The target was a type II toxin-antitoxin system RelE/ParE family toxin from Bacteroidota, or possibly one domain of it.

Target sequence: MRYKLIIQPEVFEDIQQGIDWYNSRQKGLGKRFFNAVQHEYKTLRVNPGFQVRYDEVKCLPVKKFPYMIHYYINEESKTVVIMGVINTYLNPSIWEKRTGKIN

Starting binder sequence: MKKISKKQKKLIKKKLKKMKKKKKKKMDEILKNGGTFEFSDEGGSDDEDGDELDLYLNALTNYFDAREDYLNAKKEAKEILKKQ

Co-folded model of the target and the binder:
Amino acid sequence: MRYKLIIQPEVFEDIQQGIDWYNSRQKGLGKRFFNAVQHEYKTLRVNPGFQVRYDEVKCLPVKKFPYMIHYYINEESKTVVIMGVINTYLNPSIWEKRTGKIN
Amino acid sequence: MKKISKKQKKLIKKKLKKMKKKKKKKMDEILKNGGTFEFSDEGGSDDEDGDELDLYLNALTNYFDAREDYLNAKKEAKEILKKQ
């Protein structure tokens, strides 16, 4: 059994920015970054972890890259919602804004 | 560097237009479903072949490959045309 996966539109820009940055560092590295993210999406469909609290955002590290996948689980609908793919070294307040923290 | 002929300039611009159109076509395929992308697996299959997520990820790979090709070609053409 696998979970449904929902990918928020902001994630596309996250991926594109990461690809551009890694390609600027080394040719072909952007594709390796994207492949690593793809692998984590498939992992989350099979085993996203267990969630006992509502609306809690979880993080999954992207293997070999300093990025985290931000997601939450809706167990009632068996759905994983991907909210962001964010560089680990960015200021945490940036991703807090995306998760709906007000002012 | 020697002057590039009018025909060569036109060929370069035509190639860039074709590559930009290819990139756009692949983006249109990705955006078919609108905003939020949702992927489900009927019957709880463990087979990854032919499922909607794999199709979406393949489309993204093709788009980013085409985008990289276009951006590289655009950068190269800009340098060639700048030297005129």

All structures and binding effects described here, however plausible, were computed and not measured.

## Mutant 1

The model estimated that K23A+F39D+D49P+E68A boosted binding. Binder F39 had lain against target L5 and I7, with a backbone hydrogen bond to L5, whereas D39 sat loosely near target R2 and R45, which complemented its charge. The binder loop appeared to slide along the target strand: F37 took over the bond to L5 and packed against it, while G35 replaced F37 as the backbone partner of I7. Binder E38 lost contact with target I6, and S40 with target K4.

Binder positions 23 and 49 made no lasting contact, and position 68 only grazed target N23. The new register may have helped, although no mutation was tested alone. This mutant became the parent sequence.

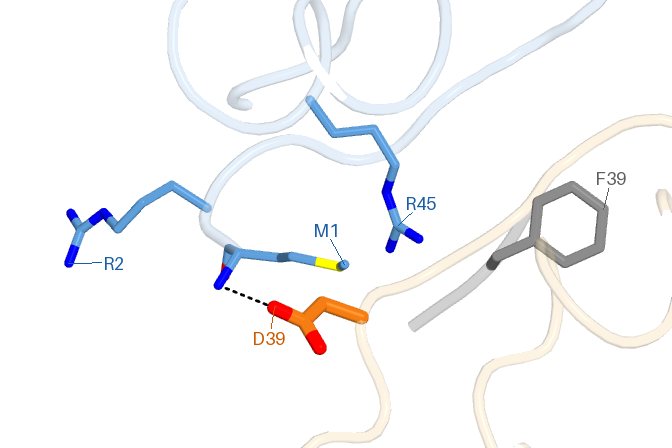
F39D near target M1, R2 and R45, with the old binder laid onto the new pose (old side chain gray, new side chain orange, target residues blue). Throughout, dashed lines are the polar contacts of just the one model drawn; some don't hold up in repeat predictions, and the text doesn't count them.

## Mutant 2

L53V+F64I was predicted to destabilize the complex severely, leaving no reliable binding mode. In the parent sequence, both residues lay in binder helix 2, with L53 against target L5 and R45 and F64 across target F12, I15, Q16, I19 and F34. Smaller, β-branched side chains may have underfilled these sites and suited the helix less well. The parent sequence was retained.

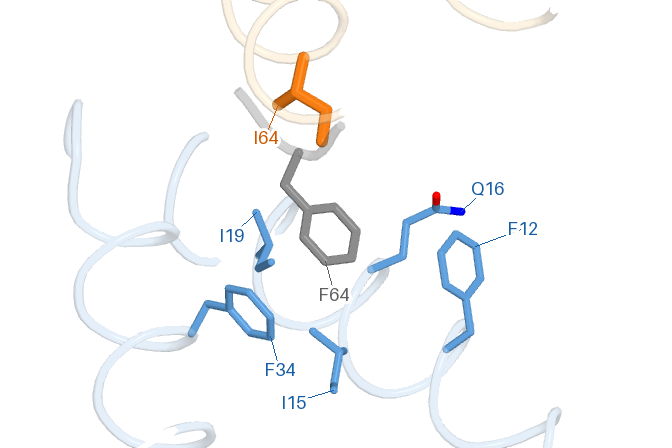
F64I laid onto the earlier pose, with target F12, I15, Q16, I19 and F34.

## Mutant 3

The model suggested that F37P+D39G+D51P+D54E left affinity far lower than before, and it could not place the binder reliably. Proline lacks an amide hydrogen and probably disturbed the pairing of binder residue 37 with target L5. The mutations also removed the acids at binder positions 39 and 51, both near target R45, and lengthened the partner of target K42. None was kept.

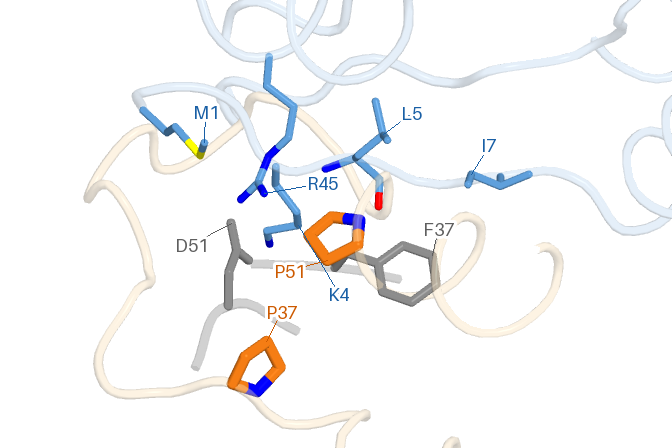
F37P and D51P laid onto the earlier pose, with target M1, K4, L5, I7 and R45.

## Mutant 4

For F37L+D39G+L53F+D65N, the prediction was greatly reduced binding without a dependable structure. Binder F37 and L53 had both rested against target L5, so exchanging their side chains may have spoiled the fit there. D39G removed a charge near target R2 and R45, and D65N neutralized the binder's salt-bridge partner for target K31. The mutant was discarded.

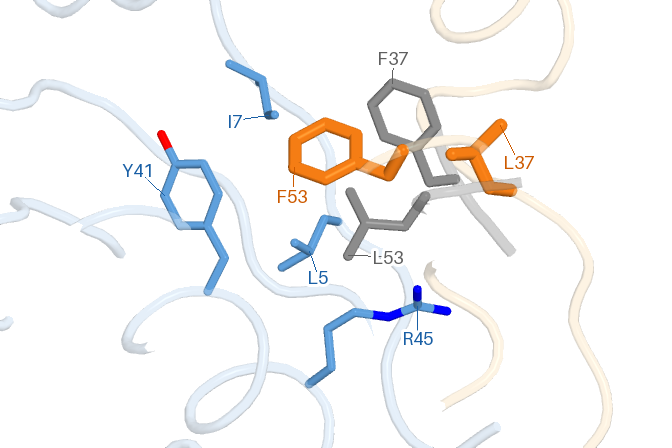
L53F and F37L with target L5, I7, Y41 and R45.

## Mutant 5

E38M+Y63R sharply impaired modelled binding, and no credible complex emerged. Binder E38 had formed a salt bridge with target K4, which methionine could not reproduce. Binder Y63 had leaned on target F12 while hydrogen bonding to Q16. Arginine could still donate hydrogen bonds but was probably a poor substitute for the ring. The parent sequence stood.

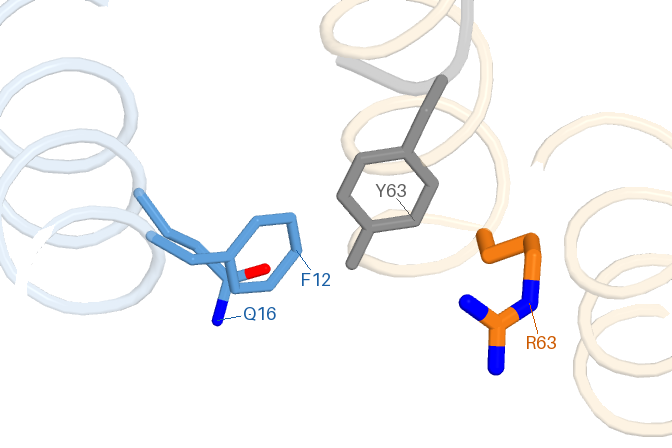
Y63R laid onto the earlier pose, with target F12 and Q16.

## Mutant 6

The effect of M27L+A59K was a rise in predicted affinity. In binder helix 1, L27 contacted target F12 as methionine had, while position 59 in helix 2 had no stable target contact in either form. Binder F37 ceased to lie against target L5. The contacts did not explain the gain, although the less flexible leucine may have suited F12. Both mutations entered the parent sequence.

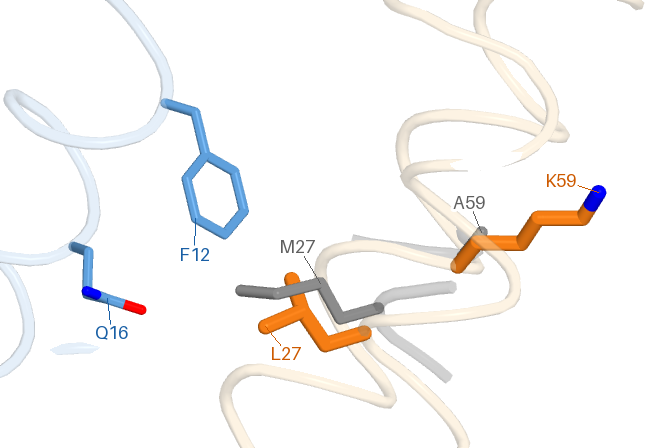
M27L and A59K with target F12 and Q16.

## Mutant 7

The model estimated that F37L+F64V diminished binding drastically, leaving the binder's placement unresolved. Aromatic rings were lost from separate parts of the interface: binder F37 had covered target I7, and binder F64 the helical surface around target I15, I19 and F34. The replacements were still hydrophobic, which suggested that size or shape mattered at one or both sites. Neither was adopted.

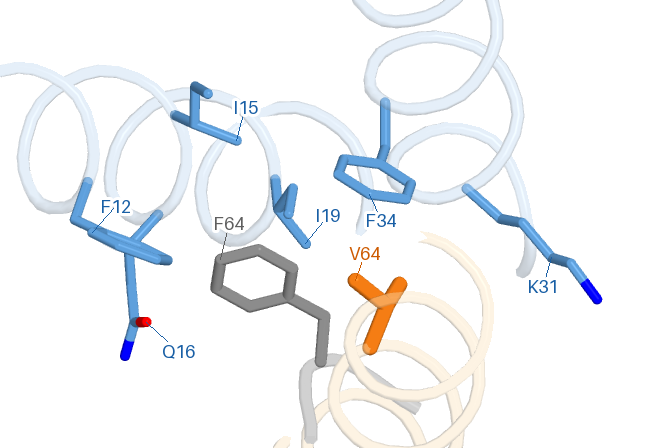
F64V with target F12, I15, Q16, I19, K31 and F34.

## Mutant 8

G35T+F64L was predicted to destabilize the complex greatly. Binder G35 had only brushed target I6 and I7, whereas T35 hydrogen bonded to the I7 backbone. Binder F37 regained target L5, and binder R67 gained a hydrogen bond to target Q16. However, binder L64 reached only target I19 and F34, giving up F12, I15 and Q16. The smaller footprint probably outweighed these gains, and the mutant was dropped.

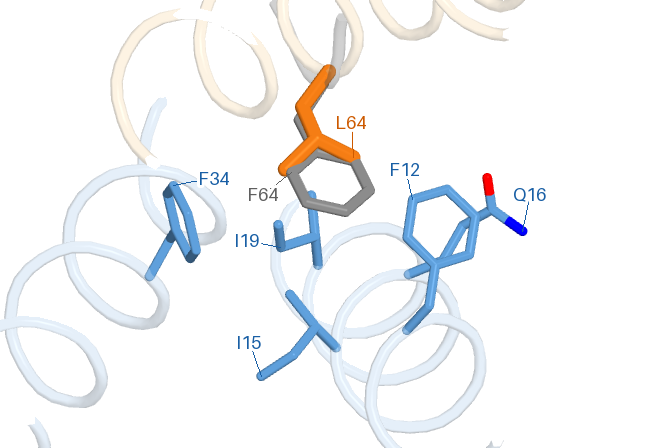
F64L with target F12, I15, Q16, I19 and F34.

## Mutant 9

The model suggested that L57R+F64I+A68S+L71I left affinity much lower, with no trustworthy arrangement of the chains. Arginine introduced a charge where binder L57 had nestled against target Q38 and Y41, and the ring at position 64 was again removed. Binder A68 and L71 had only skimmed target N23 and D20, respectively, and so seemed less likely causes. The parent sequence was unchanged.

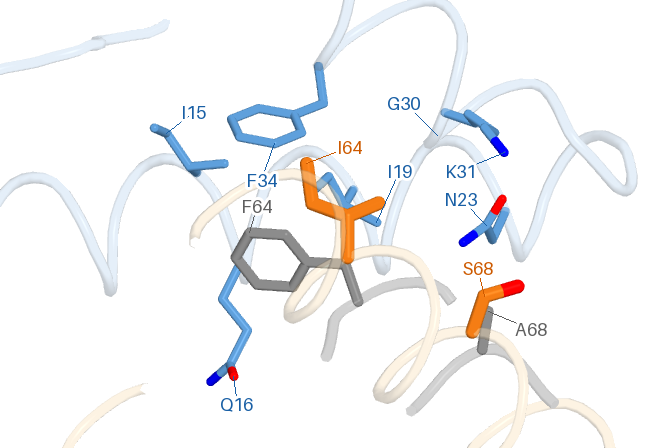
F64I and A68S laid onto the earlier pose, with target I15, Q16, I19, N23, G30, K31 and F34.

## Mutant 10

For L27F+E48M, the prediction was essentially unchanged binding. Binder F27 contacted target F12, as leucine and methionine had, suggesting that this site accepted hydrophobic side chains of several shapes. Binder loop position 48 made no persistent target contact before or after. The parent sequence was kept.

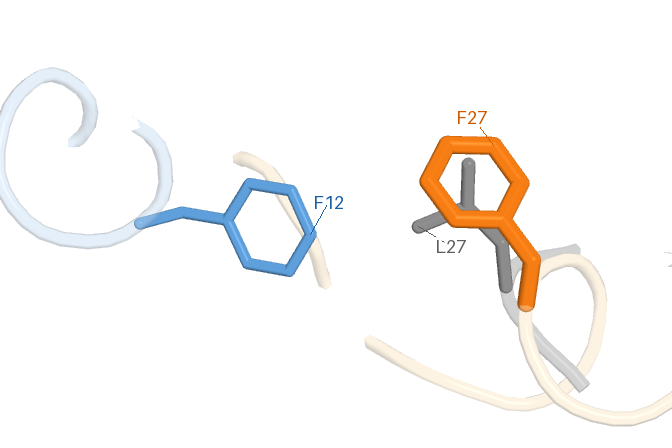
L27F with target F12.

## Mutant 11

Y63W+R67L heavily impaired modelled binding, and no reliable structure was obtained. Tryptophan added bulk beside target F12 and lacked the hydroxyl available to binder Y63 for bonding with target Q16. Leucine could not maintain the salt bridge from binder R67 to target D20. Either loss at this polar edge of the interface could have been responsible, and both mutations were rejected.

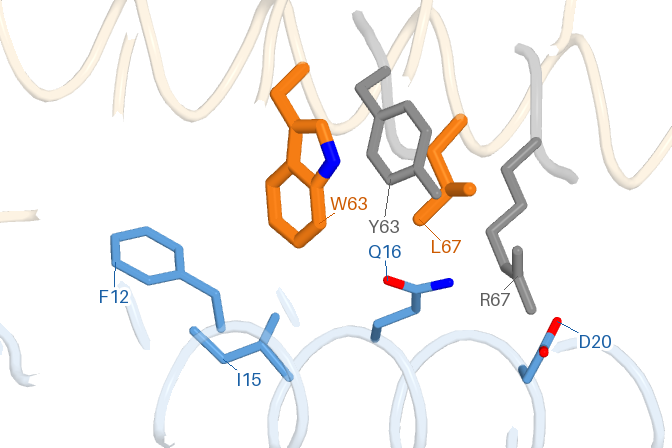
Y63W and R67L with target F12, I15, Q16 and D20.

## Mutant 12

The effect of L60M+R67N was a steep fall in predicted affinity. Binder M60 preserved the contacts of leucine with target F12 and F34, and binder I30 and F37 gained contact with target F12 and L5, respectively. The short, neutral N67, however, lost the salt bridge to target D20 and scarcely reached Q16. This made R67N the likelier cause, though it was not isolated. Neither mutation was retained.

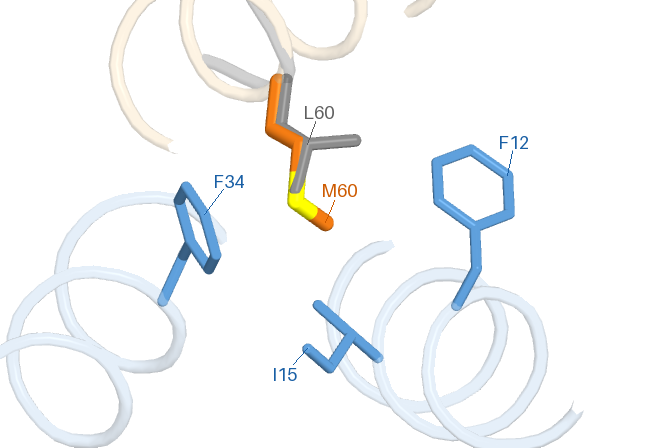
L60M with target F12, I15 and F34.

## Mutant 13

The model estimated that L53D+D54Y+T61E+F64E diminished binding severely, and it found no convincing complex. Acids replaced binder L53 and F64, whose largely nonpolar sites would be expected to disfavor charge. D54Y removed the partner of target K42, and T61E added another acid where threonine had lightly met target K31, F34 and Q38. The mutant was set aside.

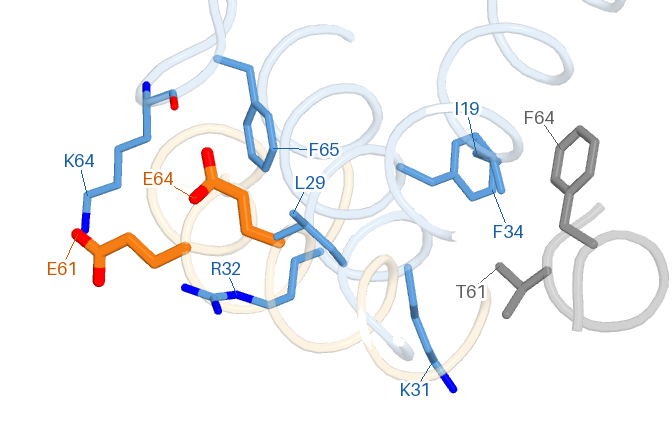
F64E and T61E laid onto the earlier pose, with target I19, L29, K31, R32, F34, K64 and F65.

## Mutant 14

L57F+R67V was predicted to destabilize the complex profoundly, leaving its geometry uncertain. Phenylalanine may have crowded the site that binder L57 occupied against target Q38 and Y41. Valine at binder position 67 had neither the length nor the charge to pair with target D20. The parent sequence remained in place.

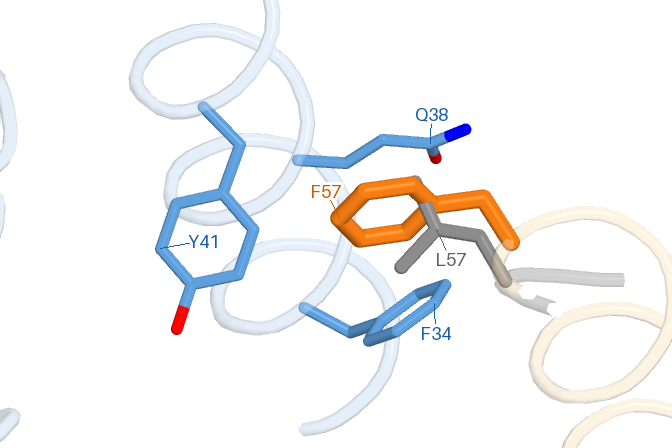
L57F with target F34, Q38 and Y41.

## Mutant 15

The model suggested that G35L+D54N left affinity higher than before. Binder L35 formed a backbone hydrogen bond with target I7 and added nonpolar contact with P9, which glycine had no side chain to supply. Binder N54 replaced the salt bridge to target K42 with a hydrogen bond. Binder F37 also settled against target L5 and bonded through its backbone to R45. Firmer anchoring of the loop was a plausible explanation, but the mutations were not separated. Both were carried into the parent sequence.

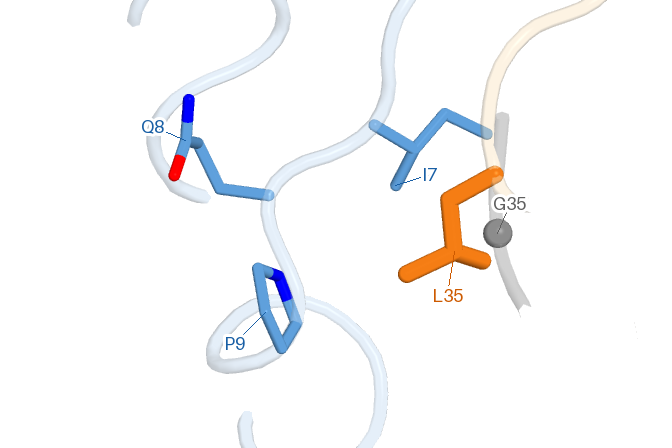
G35L with target I7, Q8 and P9.

## Mutant 16

For L55R+L81I, the prediction was reduced binding. Neither position in binder helix 2 made a lasting target contact before or after mutation, so the interface offered no explanation. An effect on the binder's own fold was possible. The mutations were not kept.

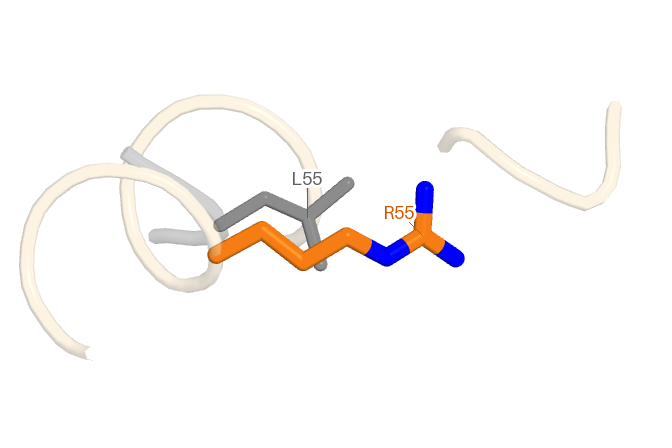
L55R, with no target residue close enough to be drawn.

## Mutant 17

F37D+L53I+F64Y+R67Y drastically impaired modelled binding, and the binder could not be positioned with confidence. F37D put a charge beside hydrophobic target L5 and I7, while L53I reshaped another contact with L5. F64Y kept the ring but added a hydroxyl at a mostly nonpolar site, and R67Y removed the charge facing target D20. The individual contributions were unresolved, and the mutant was discarded.

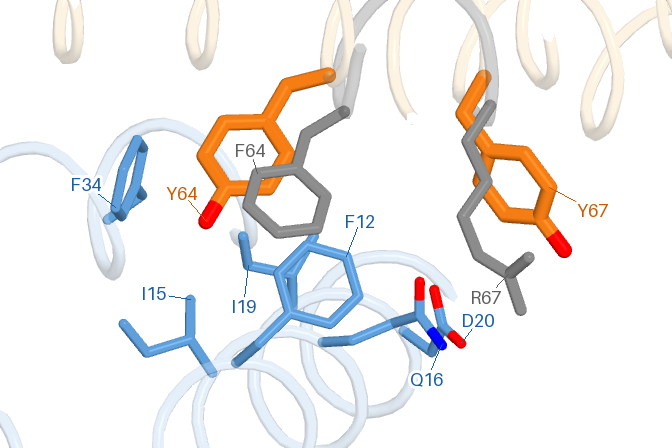
F64Y and R67Y laid onto the earlier pose, with target F12, I15, Q16, I19, D20 and F34.

## Mutant 18

The effect of G50E+K78E on predicted affinity was negligible. Binder position 50, in the loop, and position 78, in helix 2, had no sustained target contact in either sequence. Extra negative charge apparently offered little without a partner on the target. The parent sequence was retained.

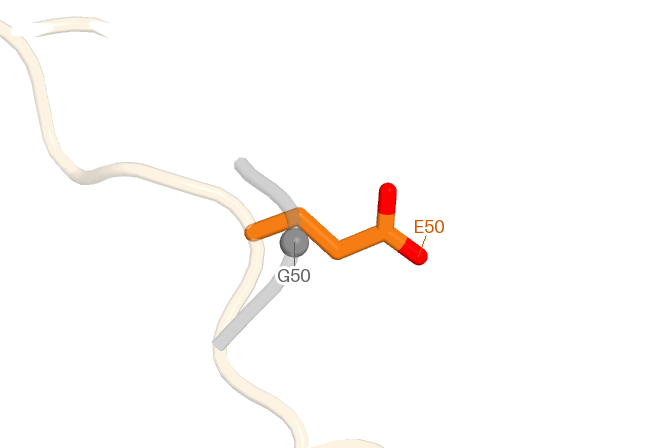
G50E, with no target residue close enough to be drawn.

## Mutant 19

The model estimated that E38D+D46E diminished binding. Binder D38 stayed against target K4 and formed a salt bridge that E38 lacked in the current parent sequence. Binder position 46 made no stable target contact with either acid. The contacts therefore did not account for the decline, and neither mutation was adopted.

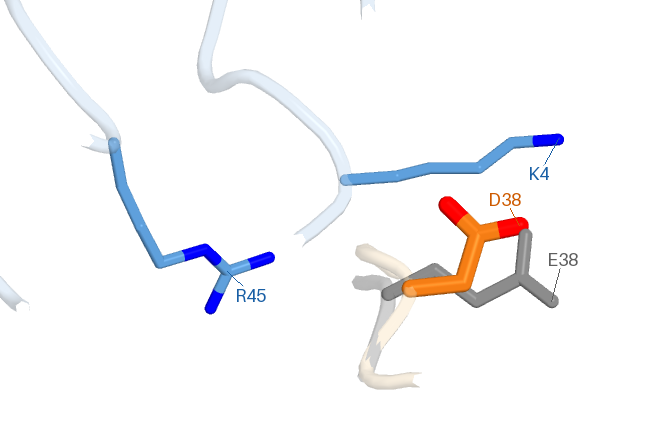
E38D with target K4 and R45.

## Final design

Mutant 15 was the best design overall, with a confidently modelled interface and far better predicted binding than the starting binder. It carried K23A+M27L+G35L+F39D+D49P+D54N+A59K+E68A.

Final binder sequence: MKKISKKQKKLIKKKLKKMKKKAKKKLDEILKNGLTFEDSDEGGSDDEPGDELNLYLNKLTNYFDARADYLNAKKEAKEILKKQ

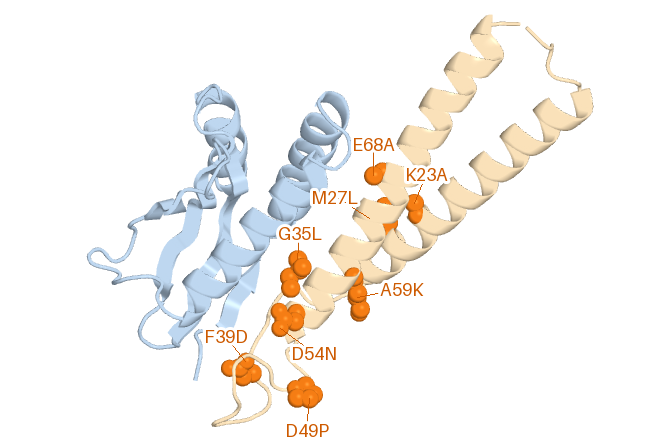
The whole final complex, with the target in pale blue, the binder in pale orange and side chains that differ from the start as orange spheres.

The predictions favored a binder that covered the target's helical face with closely fitted hydrophobic residues. Binder F64 spanned target F12, I15, Q16, I19 and F34, supported by L60 against F12 and F34 and by L57 against F34, Q38 and Y41. Binder L27, I30 and Y63 also met target F12, with some latitude in shape at position 27. Around this patch, the favored design paired binder Y63 with target Q16, R67 with D20, D65 with K31, T61 with Q38 and N54 with K42.

Along the target strand, the predictions favored backbone pairing reinforced by nonpolar side chains: binder L35 at target I7 and P9, F37 at L5 and I7, and L53 at L5. Binder E38 lay against target K4, and the acids D39 and D51 engaged target R2 and R45.

The changes to avoid, by these predictions, were reshaping or adding charge to the binder's hydrophobic contacts at F37, L53, L57 and F64, replacing the tyrosine at position 63, and removing the long cationic side chain at position 67. Every mutant altered at one of these positions had much weaker predicted binding, although each carried other mutations too, and the evidence was strongest for F64 and R67.